Q: The target is an ImmA/IrrE family metallo-endopeptidase from Clostridium: MYIENYVKKSINKLIKKYDTDDMIDIVYNNKNLCIYFCKLTKNLNGYYKYLSPKQQLLVVNENLSKQGKQCALFHEYGHCLLKHKGKTFSNSISGAYTKEEYEADMVSAYMFIVHNSIDNERINEIVLPPRVMYLVCKFLK

The starting minibinder is: GKSLNEDELFEAVADVLLLNEEDPFATIAKKVEAQIPGAKATAEDLGDFEILIVDYISKDENGLIPIKIQFTIIKRKN

Computed backbone of the complex, before any changes:
């Protein structure tokens, strides 16, 4: 409700600002993000690090499926959008399910829905991490 | 002295990338080799994207068995 509405409002504002509902384009329009894909050998879908407002790193595991890469890209972008500046390499690699991770999953779910035009008839065509899939279903109801 | 494990190597490489965001991968490869002892790095520019390959020989938890670590990092241009 509260964070869900904030996520929707934030993304809809970006859609209006850039005149696009292509969520990948919205991510790449952020000039403060350096975005890389990397073949990671661990169960790490992505990685986000904040150094300064103008120096932020976003890495996505290249080995993920197409949907998985989008989900990971949007999740890590969620940290940028929601200003999760306290993330460090140690926190990101050790990875507990924190409030910030939950919020990033919400961004990922909503951006995924918008980017792929997901509705209730297409839910069964989606293969996403269970935590994100739950939020996709929640946004649709 | 001690060799880096996979996580430590990734963090070190990620720091080089983050601090040198405007450099082409050919330059970043040289910085990786200079700043991470034992790392080998090569770069290739394929037009629409750049590839950075980082190779490193680590040790297992007991420091006895060599473990090869490789990262393939891709930056899509534009």
């Amino acid at each position: 409700m509260y964070i869900e509405n904030y996520v929707k409002k934030s993304i809809n504002k970006l859609i209006k600002k850039y005149d696009t509902d292509d969520m990948i384009d919205i991510v790449y329009n952020n000039k403060n993000l350096c975005i890389y894909f990397c073949k990671l050998t661990k169960n790490l879908n992505g990685y986000y690090k904040y150094l300064s407002p103008k120096q932020q790193l976003l890495v996505v595991n290249e080995n993920l499926s197409k949907q998985g890469k989008q989900c990971a890209l949007f999740h890590e972008y969620g940290h940028c959008l929601l200003k999760h500046k306290g993330k460090t390499f140690s926190n990101s690699i050790s990875g507990a399910y924190t409030k910030e991770e939950y919020e990033a999953d919400m961004v990922s779910a909503y951006m995924f829905i918008v980017h792929n035009s997901i509705d209730n008839e297409r839910i069964n065509e989606i293969v996403l991490p269970p935590r994100v899939m739950y939020l996709v279903c929640k946004f649709l109801k | 002295g001690k060799s880096l494990n996979e996580d430590e190597l990734f963090e070190a490489v990620a720091d080089v990338l983050l601090l040198n965001e405007e450099d082409p991968f050919a330059t970043i490869a040289k910085k990786v080799e200079a700043q991470i002892p034992g790392a080998k790095a090569t770069a290739e520019d394929l037009g629409d994207f750049e590839i950075l390959i980082v190779d490193y020989i680590s040790k297992d938890e007991n420091g006895l068995i060599p473990i090869k670590i490789q990262f393939t990092i891709i930056k899509r241009k534009n």

All structures and effects on binding here are predictions from computer-modelled interfaces, not measurements.

Q: What does Leu17→Val + Leu18→Gly do in the binder's first helix?

A: The variant is expected to be a much weaker binder, with no reliable docked position. Leu17 rests on target Tyr36, and Leu18 fits among target Lys49, Leu51, Gln55, Gln56 and Leu57. Shortening one side chain and deleting the other probably strips away hydrophobic contact, and glycine also tends to destabilize helices.

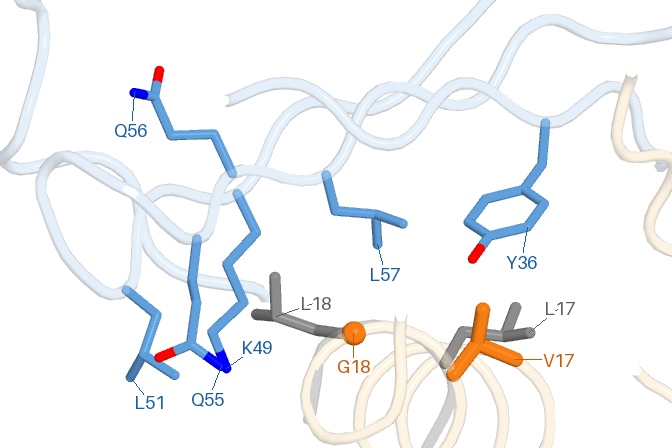
Leu17→Val + Leu18→Gly overlaid on the earlier pose near target Tyr36, Leu51 and Leu57, with old side chains gray, new ones orange and target residues blue. Each close-up shows one of several predicted models, with close polar atoms joined by dashes; some don't hold up in repeat predictions, and the text doesn't count them.

Q: And Leu18→Gln + Arg76→Tyr?

A: A much weaker binder is expected, again without a settled pose. Glutamine brings a polar amide to Leu18's largely nonpolar site. In the binder's third strand, Arg76 touches target Phe37 and forms a salt bridge with target Glu62, which tyrosine cannot do. Either substitution could be responsible.

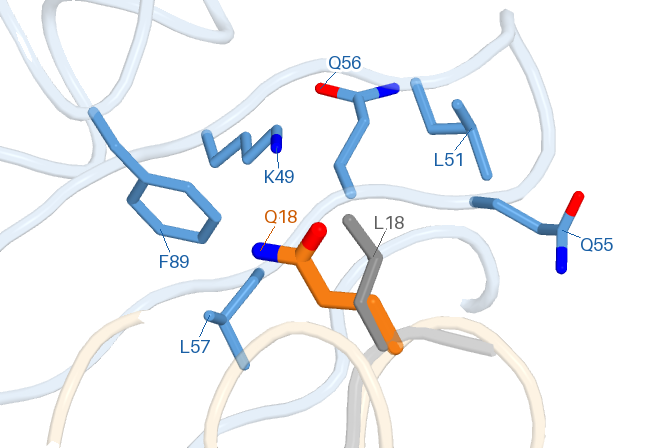
Leu18→Gln overlaid on the earlier pose near target Lys49, Leu51 and Leu57.

Q: How does Glu11→Gln + Asp15→His fare?

A: It is expected to be a far weaker binder and finds no dependable placement. In the first helix, Glu11 lies against target Phe89 and Asp15 pairs with target Lys49. Removing both negative charges plausibly leaves that lysine without a partner.

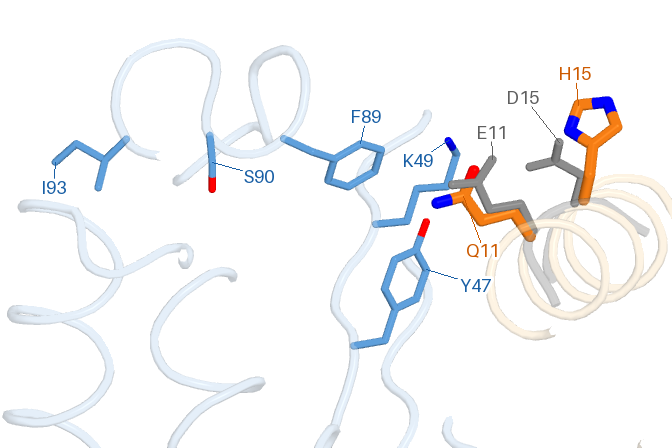
Glu11→Gln + Asp15→His with target Tyr47, Lys49 and Phe89.

Q: What about Phe10→Tyr + Asp15→Trp?

A: This step is expected to give a much weaker binder, whose pose is uncertain. Binder Phe10 nestles against target Leu40, Tyr47 and Val59, a hydrophobic patch that may not accommodate an added hydroxyl. Tryptophan, meanwhile, cannot maintain the salt bridge to target Lys49.

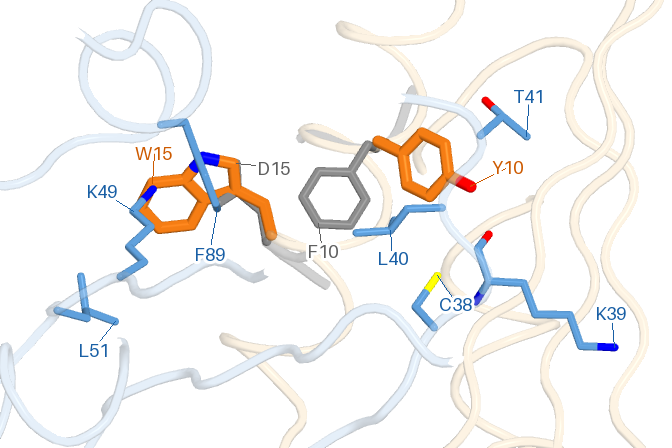
Phe10→Tyr + Asp15→Trp overlaid on the earlier pose near target Leu40, Lys49 and Phe89.

Q: What follows from Ala14→Thr + Ile73→Phe?

A: The result is expected to be a stronger binder and becomes the parent sequence. In the first helix, Ala14 only grazes target Leu57, whereas threonine sits against target Tyr47 and Leu57 and hydrogen-bonds to Lys49. Its methyl and hydroxyl seem to suit this mixed surface. In the third strand, Phe73 keeps isoleucine's contact with target Cys38 but gives up Tyr36.

Binder Glu11 also gains a backbone hydrogen bond to target Lys49, while bonds from binder Glu6, Asp7 and Thr72 to target Thr41, Lys42 and Lys39, respectively, disappear. The two substitutions cannot be credited separately.

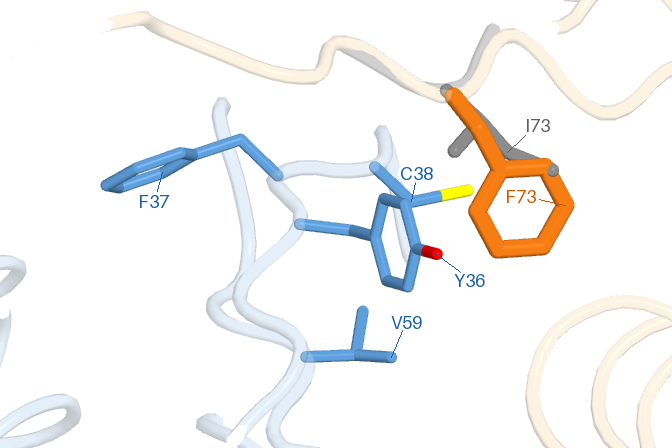
Ile73→Phe with target Tyr36, Phe37, Cys38 and Val59.

Q: How about Glu6→Asn + Phe25→Arg + Thr72→Ile + Lys75→Glu?

A: Expect a much weaker binder, with no convincing pose. Binder Glu6 and Thr72 now only brush the target, but Phe25, in the second helix, and Lys75, in the third strand, both lean on target Tyr36. Disturbing the cover over that ring is a plausible cause.

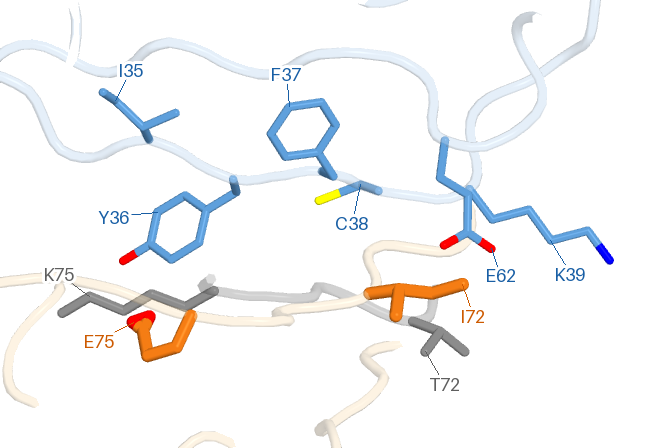
Thr72→Ile + Lys75→Glu with target Tyr36, Phe37, Cys38 and Lys39.

Q: What happens with Thr14→Val + Leu18→Tyr?

A: The design is expected to be a far weaker binder. Valine retains contact with target Tyr47 and Leu57 but lacks the hydroxyl that bonds to Lys49. Tyr18 reaches only target Leu51, suggesting that its ring fits poorly in leucine's niche. Binder Glu11 loses its backbone bond to Lys49, although it gains contact with Tyr47 and binder Thr72 regains its bond to target Lys39.

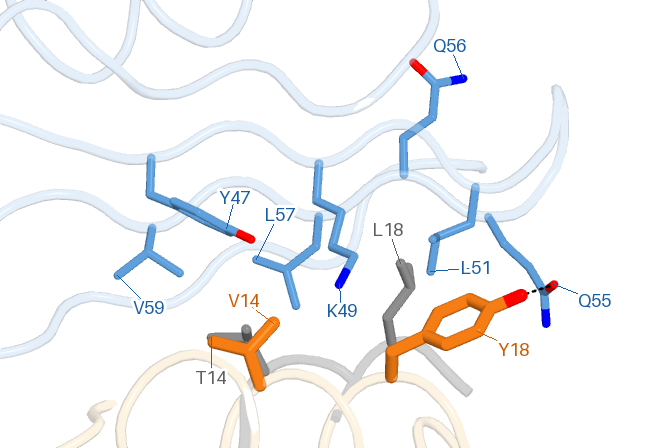
Thr14→Val + Leu18→Tyr with target Tyr47, Lys49, Leu51 and Leu57.

Q: And Glu6→Arg + Lys75→Arg?

A: This pair is expected to make a much weaker binder. Arg6 skims target Thr41 as glutamate does, and Arg75 stays on target Tyr36 and adds a hydrogen bond to it. Binder Thr14 loses contact with target Leu57, but the contacts hardly explain so large a drop.

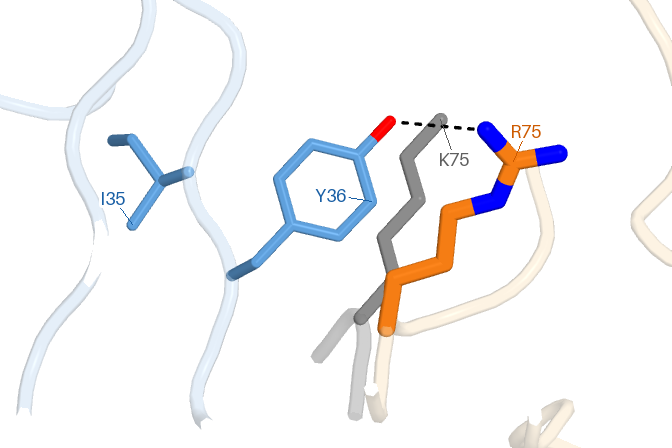
Lys75→Arg with target Ile35 and Tyr36.

Q: What comes of Phe10→Trp + Asp15→Glu?

A: A far weaker binder is the expectation. Trp10 keeps target Leu40, Tyr47 and Val59 and reaches Cys38, but binder Phe71 loses Cys38, perhaps displaced by the larger ring. Glu15 scarcely meets target Lys49, so preserving the charge does not preserve the salt bridge.

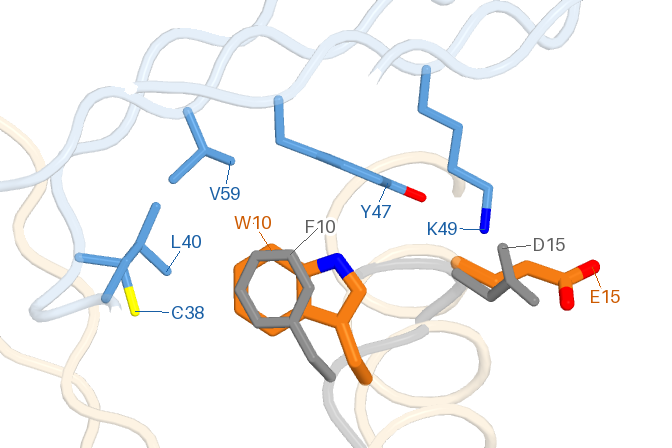
Phe10→Trp + Asp15→Glu with target Cys38, Leu40, Tyr47, Lys49 and Val59.

Q: What about Glu11→Trp + Thr14→Gln + Thr72→Trp + Ile74→Trp?

A: These are expected to yield a much weaker binder that lacks a reliable pose. In the parent sequence, Glu11 hydrogen-bonds to target Tyr47 and forms a salt bridge with Lys49, next to Thr14. Binder Ile74 pairs its backbone with target Phe37. Larger side chains may crowd both regions, and tryptophan removes the charge at position 11.

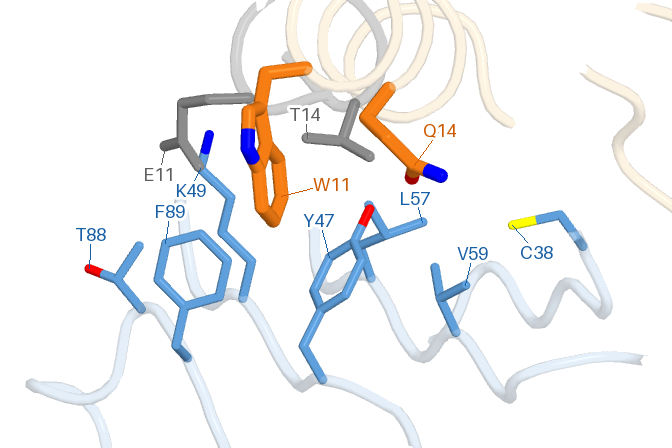
Glu11→Trp + Thr14→Gln with target Tyr47, Lys49, Leu57 and Phe89.

Q: And Leu17→Arg + Leu18→Tyr + Leu19→Tyr + Arg76→Asn?

A: The combination is expected to be a much weaker binder, with no clear docking. Binder Leu19 only grazes target Leu51 and Gln55, and Arg76 now just brushes target Tyr28. The likelier cost is replacing Leu17 and Leu18, which fit closely against the target's strands, with charged or bulky residues.

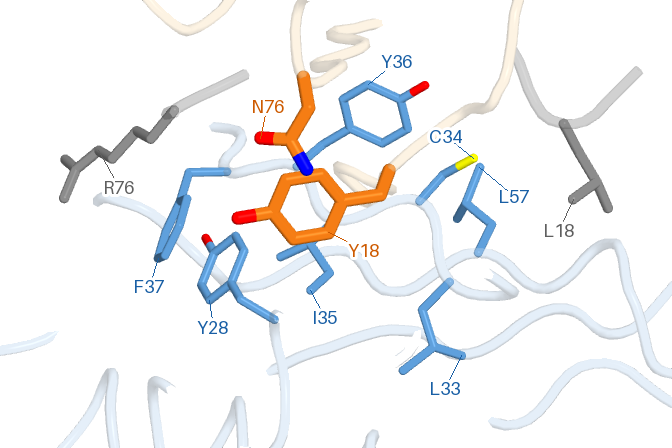
Leu18→Tyr + Arg76→Asn overlaid on the earlier pose near target Tyr28, Tyr36 and Leu57.

Q: What does Asp7→Glu + Glu21→Pro do?

A: This version is expected to be a stronger binder, so it is the new parent sequence. Binder position 7 has no consistent target contact with either residue here, and Pro21 touches target Cys34 just as glutamate does. The contacts do not explain the gain. Proline might stiffen the loop after the first helix, and glutamate generally favors helices more than aspartate does.

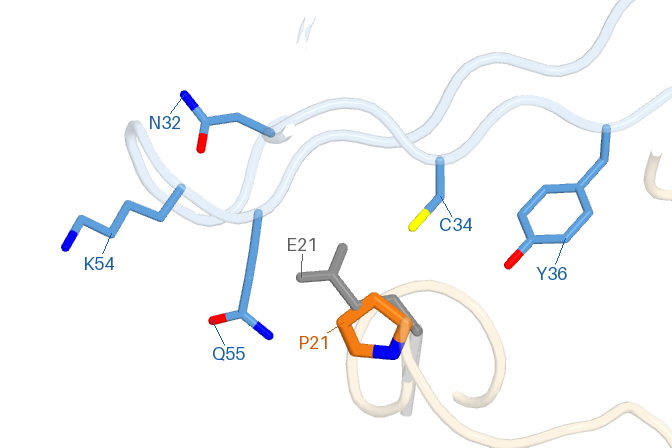
Glu21→Pro with target Cys34, Tyr36 and Gln55.

Q: How does Phe10→Leu + Leu17→Val turn out?

A: It is expected to be a much weaker binder, and its placement is unresolved. Both side chains stay hydrophobic but shrink, which may leave gaps against target Leu40, Tyr47 and Val59 at position 10, and against Tyr36 at position 17.

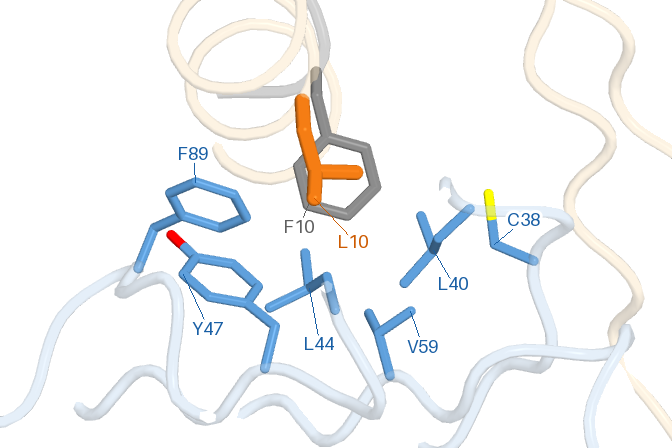
Phe10→Leu with target Leu40, Tyr47 and Val59.

Q: What of Ala26→Ser + Leu46→Glu + Lys59→Gln + Asn62→Glu in the binder?

A: A stronger binder is expected, and it takes over as the parent sequence. These positions, in the second helix, second strand and loops, make no lasting target contact before or after. Elsewhere, binder Phe71 gains contact with target Leu40, and Thr72 with target Lys39. The benefit is presumably indirect, perhaps through the fold or a more negative overall charge.

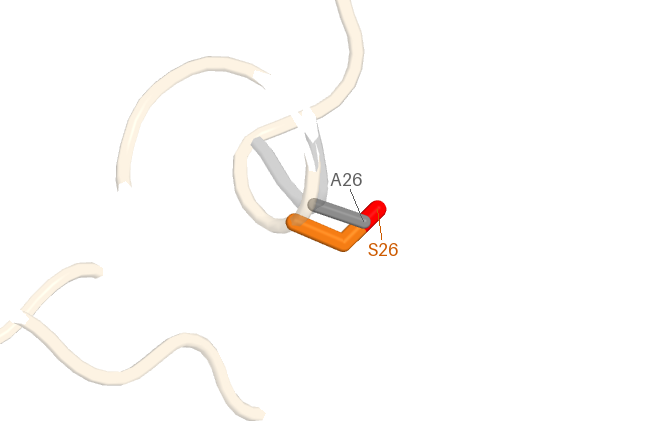
Ala26→Ser, with no target residue near enough to draw.

Q: And Leu17→Gln + Leu18→Lys + Phe73→Asp + Lys75→Leu?

A: This step is expected to produce a far weaker binder, with no trustworthy pose. Polar or charged groups replace the binder's hydrophobic contacts with target Tyr36, Leu57 and Cys38, and burying them is probably costly. The effect of Leu75, where lysine lies on Tyr36, cannot be separated out.

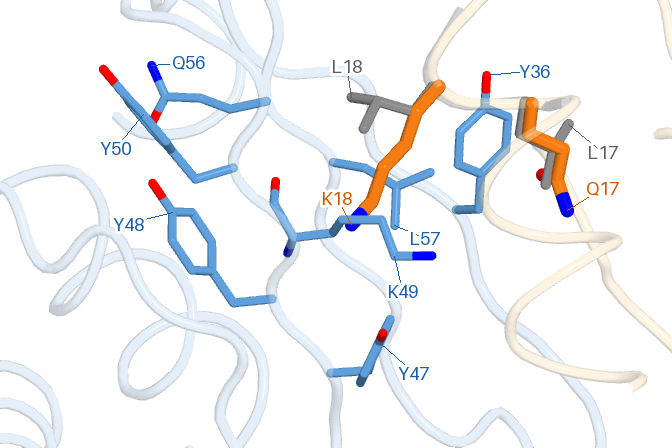
Leu17→Gln + Leu18→Lys overlaid on the earlier pose near target Tyr36, Lys49 and Leu57.

Q: What about Glu6→Thr + Phe10→Tyr + Gln70→Asp + Thr72→Trp?

A: The expectation is a much weaker binder that does not dock consistently. Binder Glu6 and Gln70 have little or no target contact. Suspicion falls more on the hydroxyl added to Phe10's hydrophobic site, or on the bulk at position 72, whose backbone pairs with target Lys39 in the parent sequence.

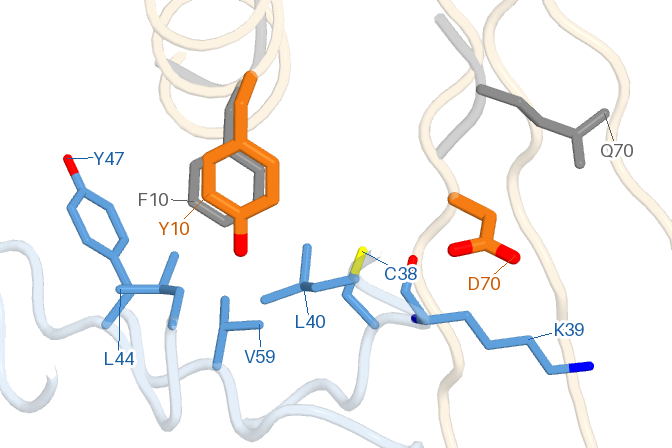
Phe10→Tyr + Gln70→Asp overlaid on the earlier pose near target Lys39, Leu40, Tyr47 and Val59.

Q: What happens with Glu6→Arg + Glu11→Gln + Asp15→Glu + Leu19→Phe?

A: Together they are expected to give a much weaker binder. Gln11 trades its bonds to target Tyr47 and Lys49 for contact with Phe89. Glu15 and Arg6 have no regular target contact, binder Thr14 loses Tyr47 and Lys49, and Phe71 loses target Leu40. Phe19 settles on target Leu51, but that apparently cannot offset the broken polar network.

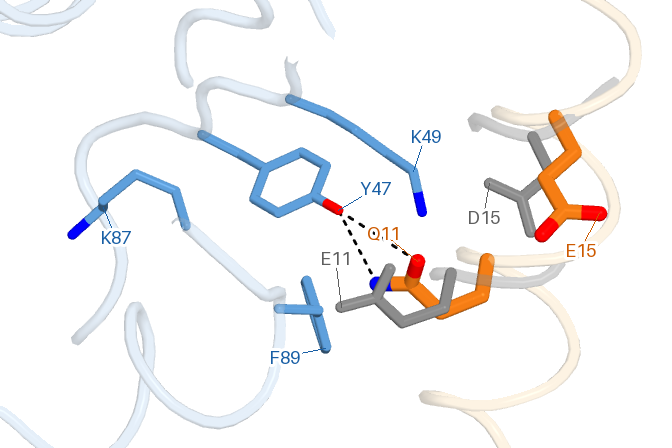
Glu11→Gln + Asp15→Glu with target Tyr47, Lys49 and Phe89.

Q: And Leu19→Glu + Glu22→Lys?

A: The variant is expected to be about as strong a binder as the parent sequence, which is retained. Glu19 skims target Leu51 and Gln55 as leucine does, and loop position 22 remains free of steady contacts. These peripheral sites seem to tolerate charge, even though binder Phe71 and Thr72 lose some packing against target Leu40 and Lys39.

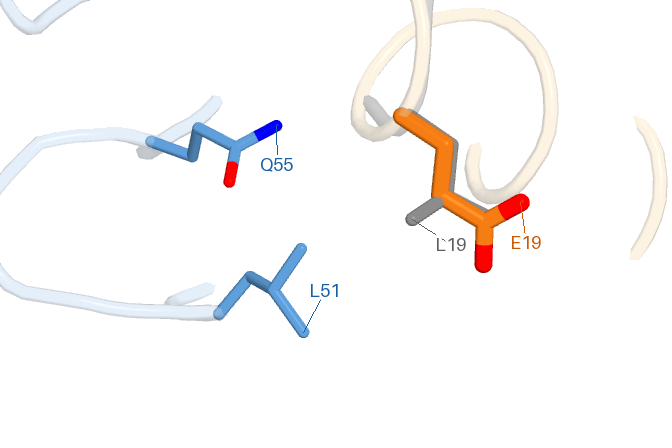
Leu19→Glu with target Leu51 and Gln55.

Q: How does Phe10→Gln + Arg76→Glu fare?

A: It is expected to be a far weaker binder. Gln10 hydrogen-bonds to target Tyr47 and touches Phe89, but abandons Leu40 and Val59. Glu76 loses arginine's contact with target Tyr28. The binder's third strand gains contacts with target Tyr36 and Phe37, yet binder Glu11, Thr14 and Phe71 lose their holds on target Tyr47, Leu57 and Leu40, respectively. A polar bond appears a poor exchange for a buried ring.

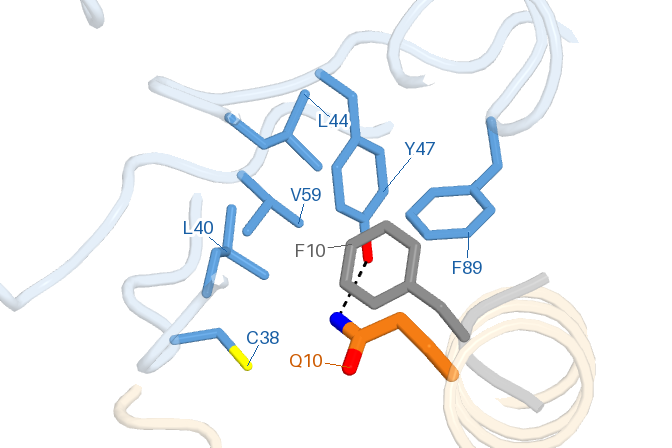
Phe10→Gln with target Leu40, Tyr47, Val59 and Phe89.

Q: Which design comes out best overall?

A: The one carrying Ala14→Thr + Ile73→Phe, then Asp7→Glu + Glu21→Pro, then Ala26→Ser + Leu46→Glu + Lys59→Gln + Asn62→Glu. It is expected to be a much stronger binder than the starting design, with a confidently modelled interface.

Its sequence is: GKSLNEEELFEAVTDVLLLNPEDPFSTIAKKVEAQIPGAKATAEDEGDFEILIVDYISQDEEGLIPIKIQFTFIKRKN

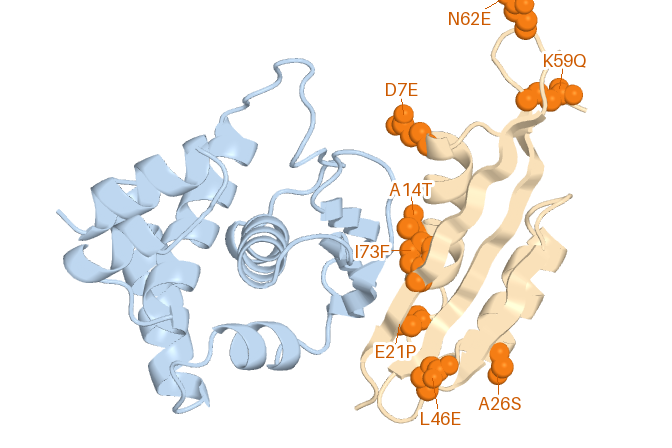
The final complex, with the target pale blue, the binder pale orange and side chains that differ from the start as orange spheres.

Q: What does this target want from a binder?

A: The predictions favor a helix and a strand working together, though grouped substitutions leave individual contributions uncertain. On the helix, they favor well-fitted hydrophobic side chains: Phe10 against target Leu40, Tyr47 and Val59, Leu17 on Tyr36, and Leu18 by Leu51 and Leu57. Between these, acidic Glu11 and Asp15 and the small hydroxyl-bearing Thr14 engage target Lys49.

On the strand, the favored design pairs the backbones of Thr72 and Ile74 with target Lys39 and Phe37, and sets Phe71 and Phe73 on target Cys38. Binder Phe25 and Lys75 help cover target Tyr36.

The predictions argue against resizing or adding polarity at binder positions 10, 17 and 18, neutralizing Glu11, or even lengthening Asp15. They leave more room for change in the loops and away from the interface.